The starting design is a 64-residue minibinder that sits against a PadR-family DNA-binding transcriptional regulator from Haloarcula, making contact mainly through its first helix and the loop before it. Nothing described here has been made or assayed, so all structures and binding effects are predictions.

Target sequence: MMNDLNNTERDMLTVIAGLDAPMGTEITAELEEYYDTEVTAGRIYPQLDAMIEKGLIRKEDKNGLANEYYLTKRGVRDLQAHREWENQYLAPIDELST

Starting binder sequence: DPEFAGVDPGEIFYDYGHDDPEVIAFYDLLQNSRGARRNRYIRILIEYALTRDKEAIRKALAEA

Co-folded model of the target and the binder:
Amino acid sequence: MMNDLNNTERDMLTVIAGLDAPMGTEITAELEEYYDTEVTAGRIYPQLDAMIEKGLIRKEDKNGLANEYYLTKRGVRDLQAHREWENQYLAPIDELST
Amino acid sequence: DPEFAGVDPGEIFYDYGHDDPEVIAFYDLLQNSRGARRNRYIRILIEYALTRDKEAIRKALAEA
């Protein structure tokens, strides 16, 4: 079933998984590089909070000046399920996977 | 830059100042800055987060 991750949520979960406990500015930098466009604080932090409310990620305060973001077990499962679904279709072009 | 390790200016703005007109204007100024001026503005934002004192923010706005 679900699978109701929108494209932005999947990209953000992917970045958080790869960076291991990133701050919001680190997530922002990776997304700006990937999308080749500006990502503002007014867009990303409300999105992170919405993902926390959905139980996909959690945050931990580091000193009042930043948070670190982590995948929950649900976030990991949902991301892995999406990757497994994609792999069913990508197998024929697997040489493009790295 | 190790000086700003563990600092997220966007998070500070979102958590402490996103609904304050002076902090909104200052954050906009910070985002359009570069180099040493940007570093100075980040230090001002850090001090605001820690003290809630807007004096340095107001000075930066008046100078801009």

The binder's Asp8 hydrogen-bonds to the target's Tyr45 and to the backbone at Gly24, Thr25 and Leu65. Along helix 1, Glu11 reaches the target's Tyr45, Asn67 and Tyr69, while Tyr14 lies against a target helix at Tyr45, Pro46 and Asp49. The binder's Ile12, Ile46 and Leu50 gather around Leu65, in a target loop. Each variant is built on the best design so far and compared with it.

The first variant puts tryptophan in place of Phe13, a helix 1 residue with no lasting target contact. Think of this edit as a predicted upgrade to binding, and it is carried forward. Trp13 rests on the target's Ala41 and Gly42, and the binder's Glu11 gains a hydrogen bond to the target's Asn67 backbone. Such small residues leave the target helix exposed, and the larger ring probably covers surface that phenylalanine cannot reach.

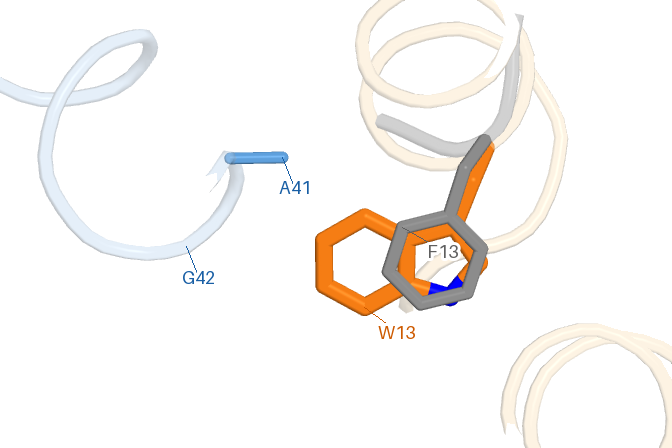
Tryptophan in place of Phe13 beside the target's Ala41 and Gly42, with the old side chain gray, the new one orange and target residues blue. Only one of the repeated predictions is pictured each time, with dashes for its possible hydrogen bonds; only those that persist from model to model count as bonds in the text.

Next come glutamate in place of Asp15, which hydrogen-bonds to the target's Asn67, and lysine in place of Ala49, a helix 3 residue that grazes the target's Gly64 and Leu65. With both adopted, the target is expected to be held more tightly, so both stay. Glu15 keeps the bond to Asn67 and adds a salt bridge to the target's Lys59, while Lys49 hydrogen-bonds to the Gly64 backbone. The binder's Ile12 and Leu50 lose touch with Leu65. Longer reach plausibly helps, though the credit cannot be divided.

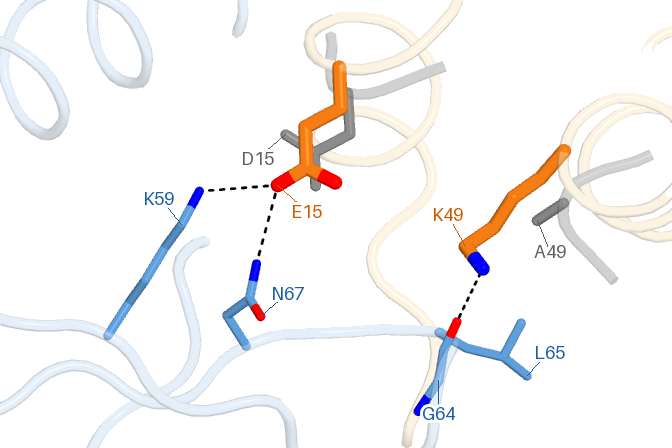
Glutamate in place of Asp15 and lysine in place of Ala49, with the target's Lys59, Gly64, Leu65 and Asn67.

Another variant has glutamine in place of Glu11, which lies against the target's Tyr45 and Asn67 and hydrogen-bonds to Asn67 and Tyr69. Against the target, this makes for a worse binder in the model, and Glu11 stays. Gln11 keeps its bonds to Asn67 and touches Ala66, but the bond to Tyr69 disappears. The two side chains have similar shapes, so the likely difference is that a charged carboxylate accepts the tyrosine's hydrogen bond better than an amide does.

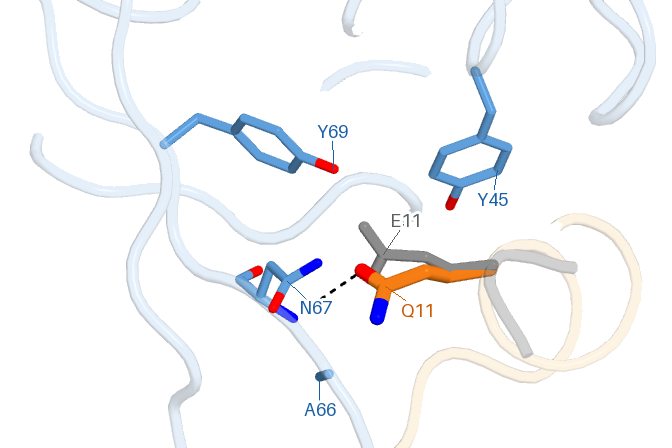
Glutamine in place of Glu11, with the target's Tyr45, Ala66, Asn67 and Tyr69.

Now take asparagine in place of Tyr16 in helix 1 and glutamate in place of Arg40 in helix 3. Neither old residue has a steady target contact at this stage. Introduced into the binder, the pair improves the predicted affinity and is retained. Neither new residue engages the target, although the binder's Ile12 settles back onto the target's Leu65. Any benefit seems indirect.

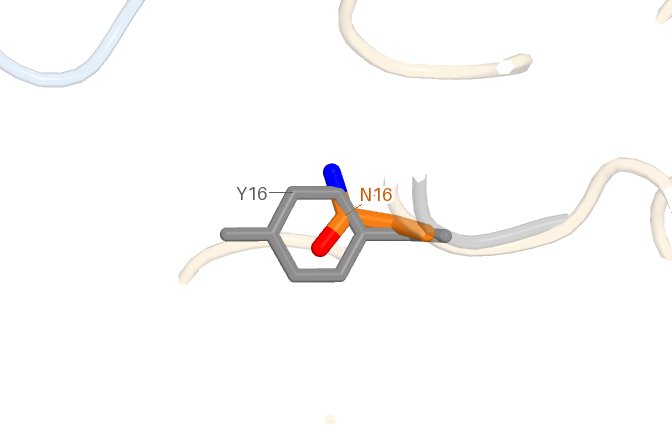
Asparagine in place of Tyr16, with no target residue near enough to draw.

Consider valine in place of Gly10, a helix 1 residue that only brushes the target's Ala41 and Tyr45. The computed result is much weaker binding, and glycine remains. Val10 presses against both residues, while the binder's Trp13 loses contact with the target's Gly42. The helices probably approach so closely here that a side chain wedges them apart.

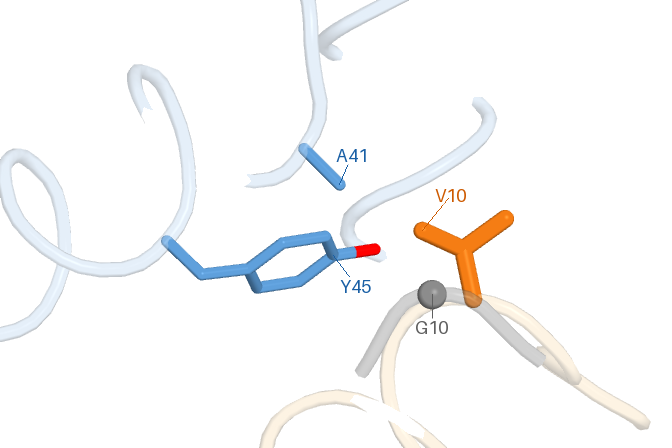
Valine in place of Gly10, with the target's Ala41 and Tyr45.

The next variant combines glutamate in place of Ala5, glutamate in place of Asp8 and isoleucine in place of Glu11. Ala5 skims the target's Met23, Asp8 bonds to its Tyr45 and the backbone of Thr25 and Leu65, and Glu11 bonds to its Asn67 and Tyr69. The prediction flags this set as probably looser than the best design so far, and it is dropped. Glu5 finds no partner and Glu8 makes wider contacts, but Ile11 cannot bond to Asn67 or Tyr69. The binder's Glu15 and Gly6 also lose their bonds to the target's Asn67 and Asn63, respectively. Losing this polar network may outweigh the added contacts.

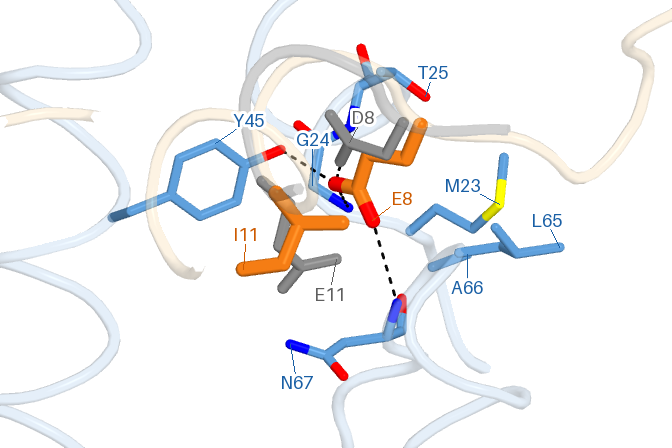
Glutamate in place of Asp8 and isoleucine in place of Glu11, with target residues including Thr25, Tyr45 and Asn67.

Then come arginine in place of His18 in a loop and, in helix 2, glutamine in place of Tyr27 and arginine in place of Asn32. Only Tyr27 reaches the target, faintly, at Ala41. Think of the trio as an upgrade to modelled binding, and all are kept. Gln27 is just as peripheral, and neither arginine holds the target. Elsewhere, the binder's Asp8 bonds to the target's Gly24 backbone and Glu11 nestles against Tyr69, which suggests a subtle reseating that no single edit can claim.

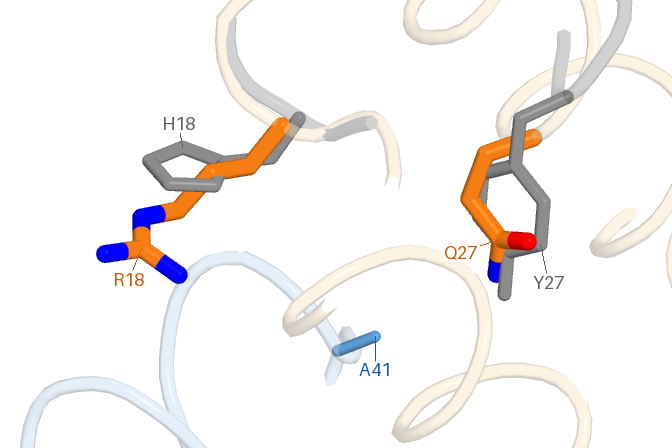
Glutamine in place of Tyr27 and arginine in place of His18, with the target's Ala41.

Now comes phenylalanine in place of Tyr14, whose ring lies on the target's Tyr45, Pro46 and Asp49 and whose hydroxyl bonds to Asp49. Should this edit be adopted, the target is predicted to be held about equally tightly, so Tyr14 stays. Phe14 keeps the packing without the hydrogen bond. The binder's Glu11 meanwhile trades its bond to the target's Asn67 backbone for a salt bridge with Lys59. The ring seems to matter more than the hydroxyl.

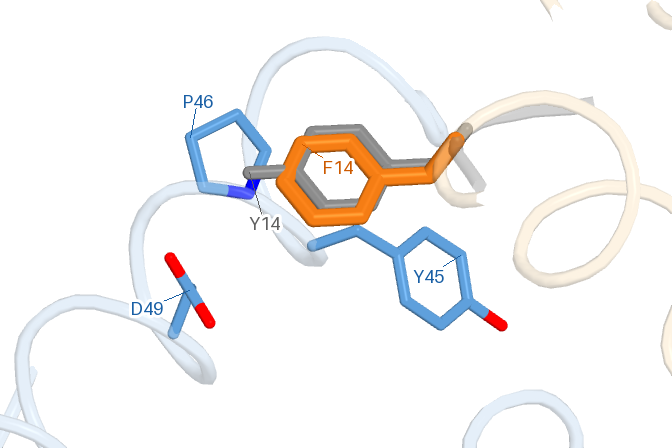
Phenylalanine in place of Tyr14, with the target's Tyr45, Pro46 and Asp49.

Another variant pairs leucine in place of that same Tyr14 with aspartate in place of Glu15, the partner of the target's Lys59 and Asn67. This makes for a far worse binder by prediction, and it is discarded. The model cannot place the binder reliably, so there are no new contacts to read. Earlier designs dock with Asp15, which casts suspicion on losing the flat ring, although the shorter acid may contribute.

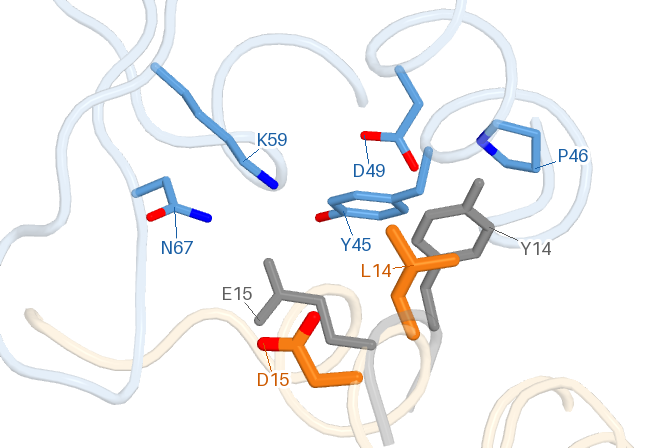
Leucine in place of Tyr14 and aspartate in place of Glu15, with the target's Tyr45, Pro46, Asp49, Lys59 and Asn67.

Glutamate in place of Ala5, the loop residue skimming the target's Met23, now returns alone. Introduced into the binder, it leaves the predicted affinity essentially conserved and is not taken up. Glu5 makes no lasting contact, so the earlier loss with this edit more likely arises at positions 8 and 11.

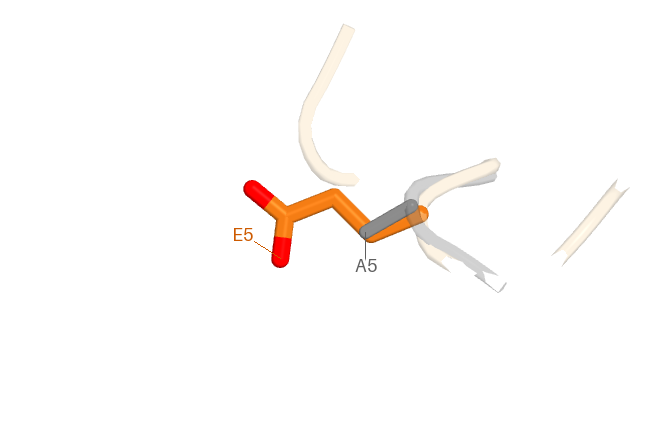
Glutamate in place of Ala5, with no target residue within drawing range.

Next are histidine in place of Gly10, phenylalanine in place of Trp13 and histidine in place of Arg18. Gly10 sits near the target's Ala41 and Tyr45, Trp13 covers its Ala41 and Gly42, and Arg18 has no steady partner. The computation gives much weaker binding, and the variant is set aside. No trustworthy docked arrangement emerges. Crowding at position 10 and reduced coverage at 13 could both be responsible.

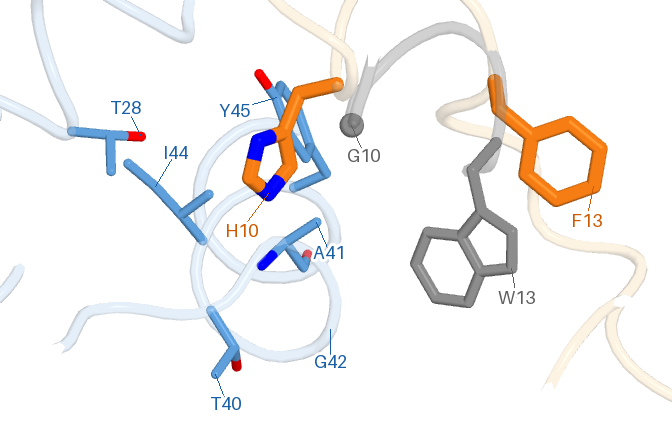
Phenylalanine in place of Trp13 and histidine in place of Gly10, laid onto the earlier design's pose near target residues including Ala41, Gly42 and Tyr45.

Histidine in place of Gly10 appears again, now with serine in place of Arg34, a loop residue with no hold on the target. This pair is flagged as probably looser than the best design so far and is left behind. His10 lies against the target's Ala41 and Tyr45, while Ser34 makes no steady contact. As with valine, filling this narrow gap is the likely cost, though the serine is not tested separately.

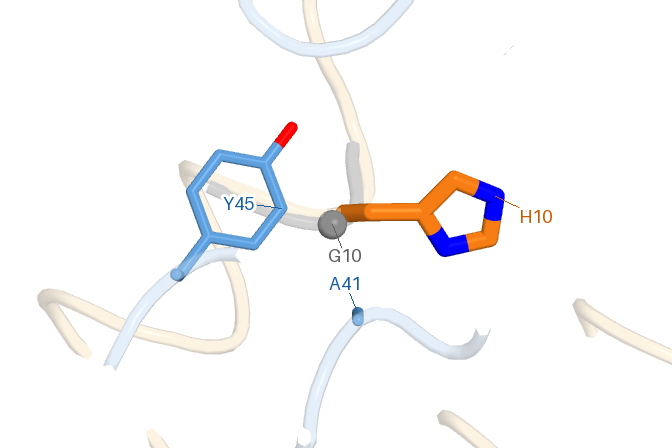
Histidine in place of Gly10, with the target's Ala41 and Tyr45.

Now consider glutamine in place of Tyr14, the ring over the target's Tyr45, Pro46 and Asp49, with isoleucine in place of Lys49, which bonds to the target's Gly64 backbone. Think of these as a large predicted downgrade, and neither is kept. The binder's placement becomes uncertain. Glutamine lacks a ring and isoleucine's side chain cannot donate a hydrogen bond, so either may be at fault.

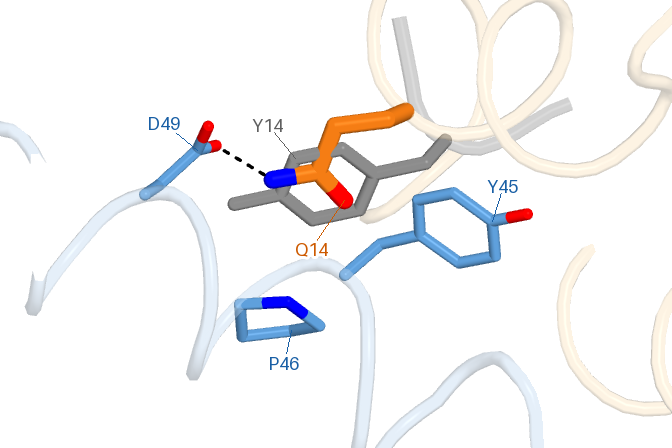
Glutamine in place of Tyr14, with the target's Tyr45, Pro46 and Asp49.

A further variant puts phenylalanine in place of Asp8, which bonds to the target's Tyr45 and the Gly24, Thr25 and Leu65 backbone, and serine in place of Lys49, the partner of the target's Gly64. With these adopted, the target is expected to be held far more weakly, so they are rejected. The model finds no dependable binding position. Backbone NH groups at the start of a helix welcome a carboxylate, and a bulky nonpolar ring probably leaves them unsatisfied. The shorter serine may add to the loss.

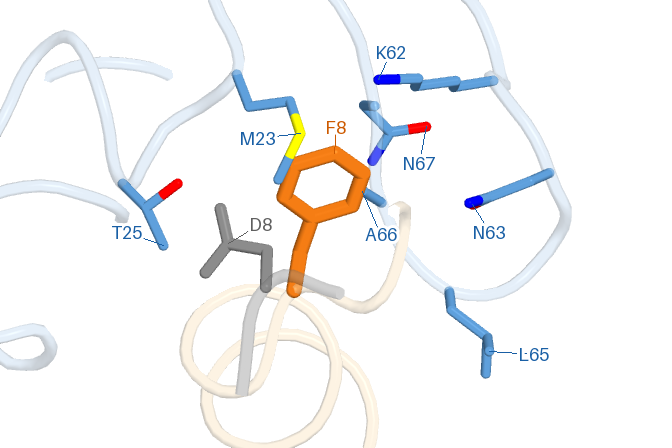
Phenylalanine in place of Asp8, overlaid on the earlier design's pose near target residues including Met23, Thr25, Leu65 and Ala66.

Then comes alanine in place of Gln27, which lightly touches the target's Ala41. This makes for a worse binder in the prediction, and Gln27 stays. Ala27 has no steady contact, the binder's Glu11 stops packing against the target's Tyr69, and Tyr14 stops packing against Asp49. Gln27 may help seat helix 1, but its own faint contact does not explain the effect.

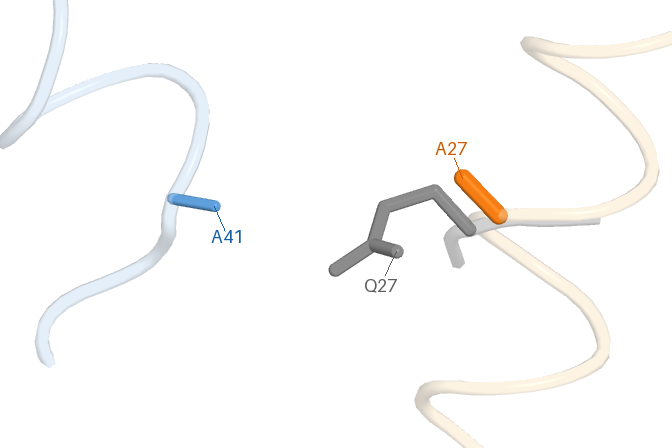
Alanine in place of Gln27, with the target's Ala41.

Another variant has phenylalanine in place of Val7, a loop residue resting on the target's Leu65, and phenylalanine in place of Glu11, which bonds to its Asn67 and Tyr69. Introduced together, they severely compromise the predicted affinity and are dropped. Phe7 still touches Leu65, and Phe11 lies among Tyr45, Leu65, Ala66 and Asn67 without the glutamate's side-chain bonds. The binder's Glu15 loses the target's Lys59 and Asn67, and Gly6 loses Asn63. As with isoleucine, nonpolar packing seems a poor substitute at position 11, though Phe7 may share the blame.

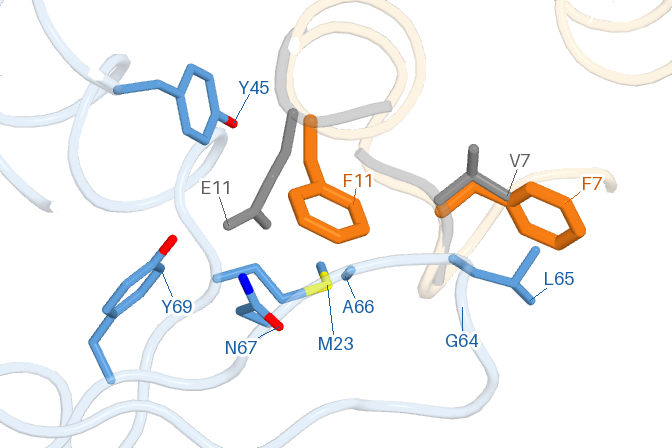
Phenylalanine in place of both Glu11 and Val7, with target residues including Tyr45, Leu65, Asn67 and Tyr69.

The best design overall carries Trp13, Glu15, Asn16, Arg18, Gln27, Arg32, Glu40 and Lys49. It is predicted to bind far better than the starting design, with a confidently modelled interface.

Final binder sequence: DPEFAGVDPGEIWYENGRDDPEVIAFQDLLQRSRGARRNEYIRILIEYKLTRDKEAIRKALAEA

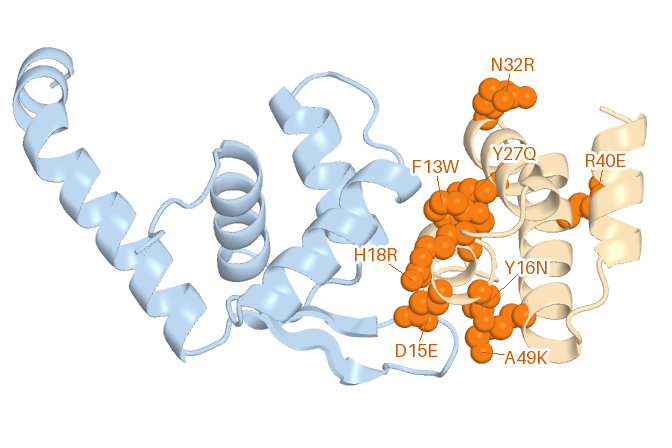
The final complex, with the target pale blue, the binder pale orange and side chains that differ from the start as orange spheres.

For this target, the predictions favor acidic side chains on the binder at position 8, facing the target's Gly24 and Thr25 backbone and Tyr45, and at positions 11 and 15, where glutamates engage its Asn67, Tyr69 and Lys59. They favor tryptophan at 13 over the target's Ala41 and Gly42, and tyrosine or phenylalanine at 14 over its Tyr45 and Pro46. The binder's Val7, Ile12 and Ile46 supply nonpolar contact with the target's Leu65, Lys49 reaches its Gly64 backbone, and glutamine is preferred to alanine at binder position 27. The predictions discourage bulk in place of the binder's Gly10 and loss of the charge at 11. On evidence from combined edits only, they also discourage a large nonpolar residue at 8 and removal of the ring at 14.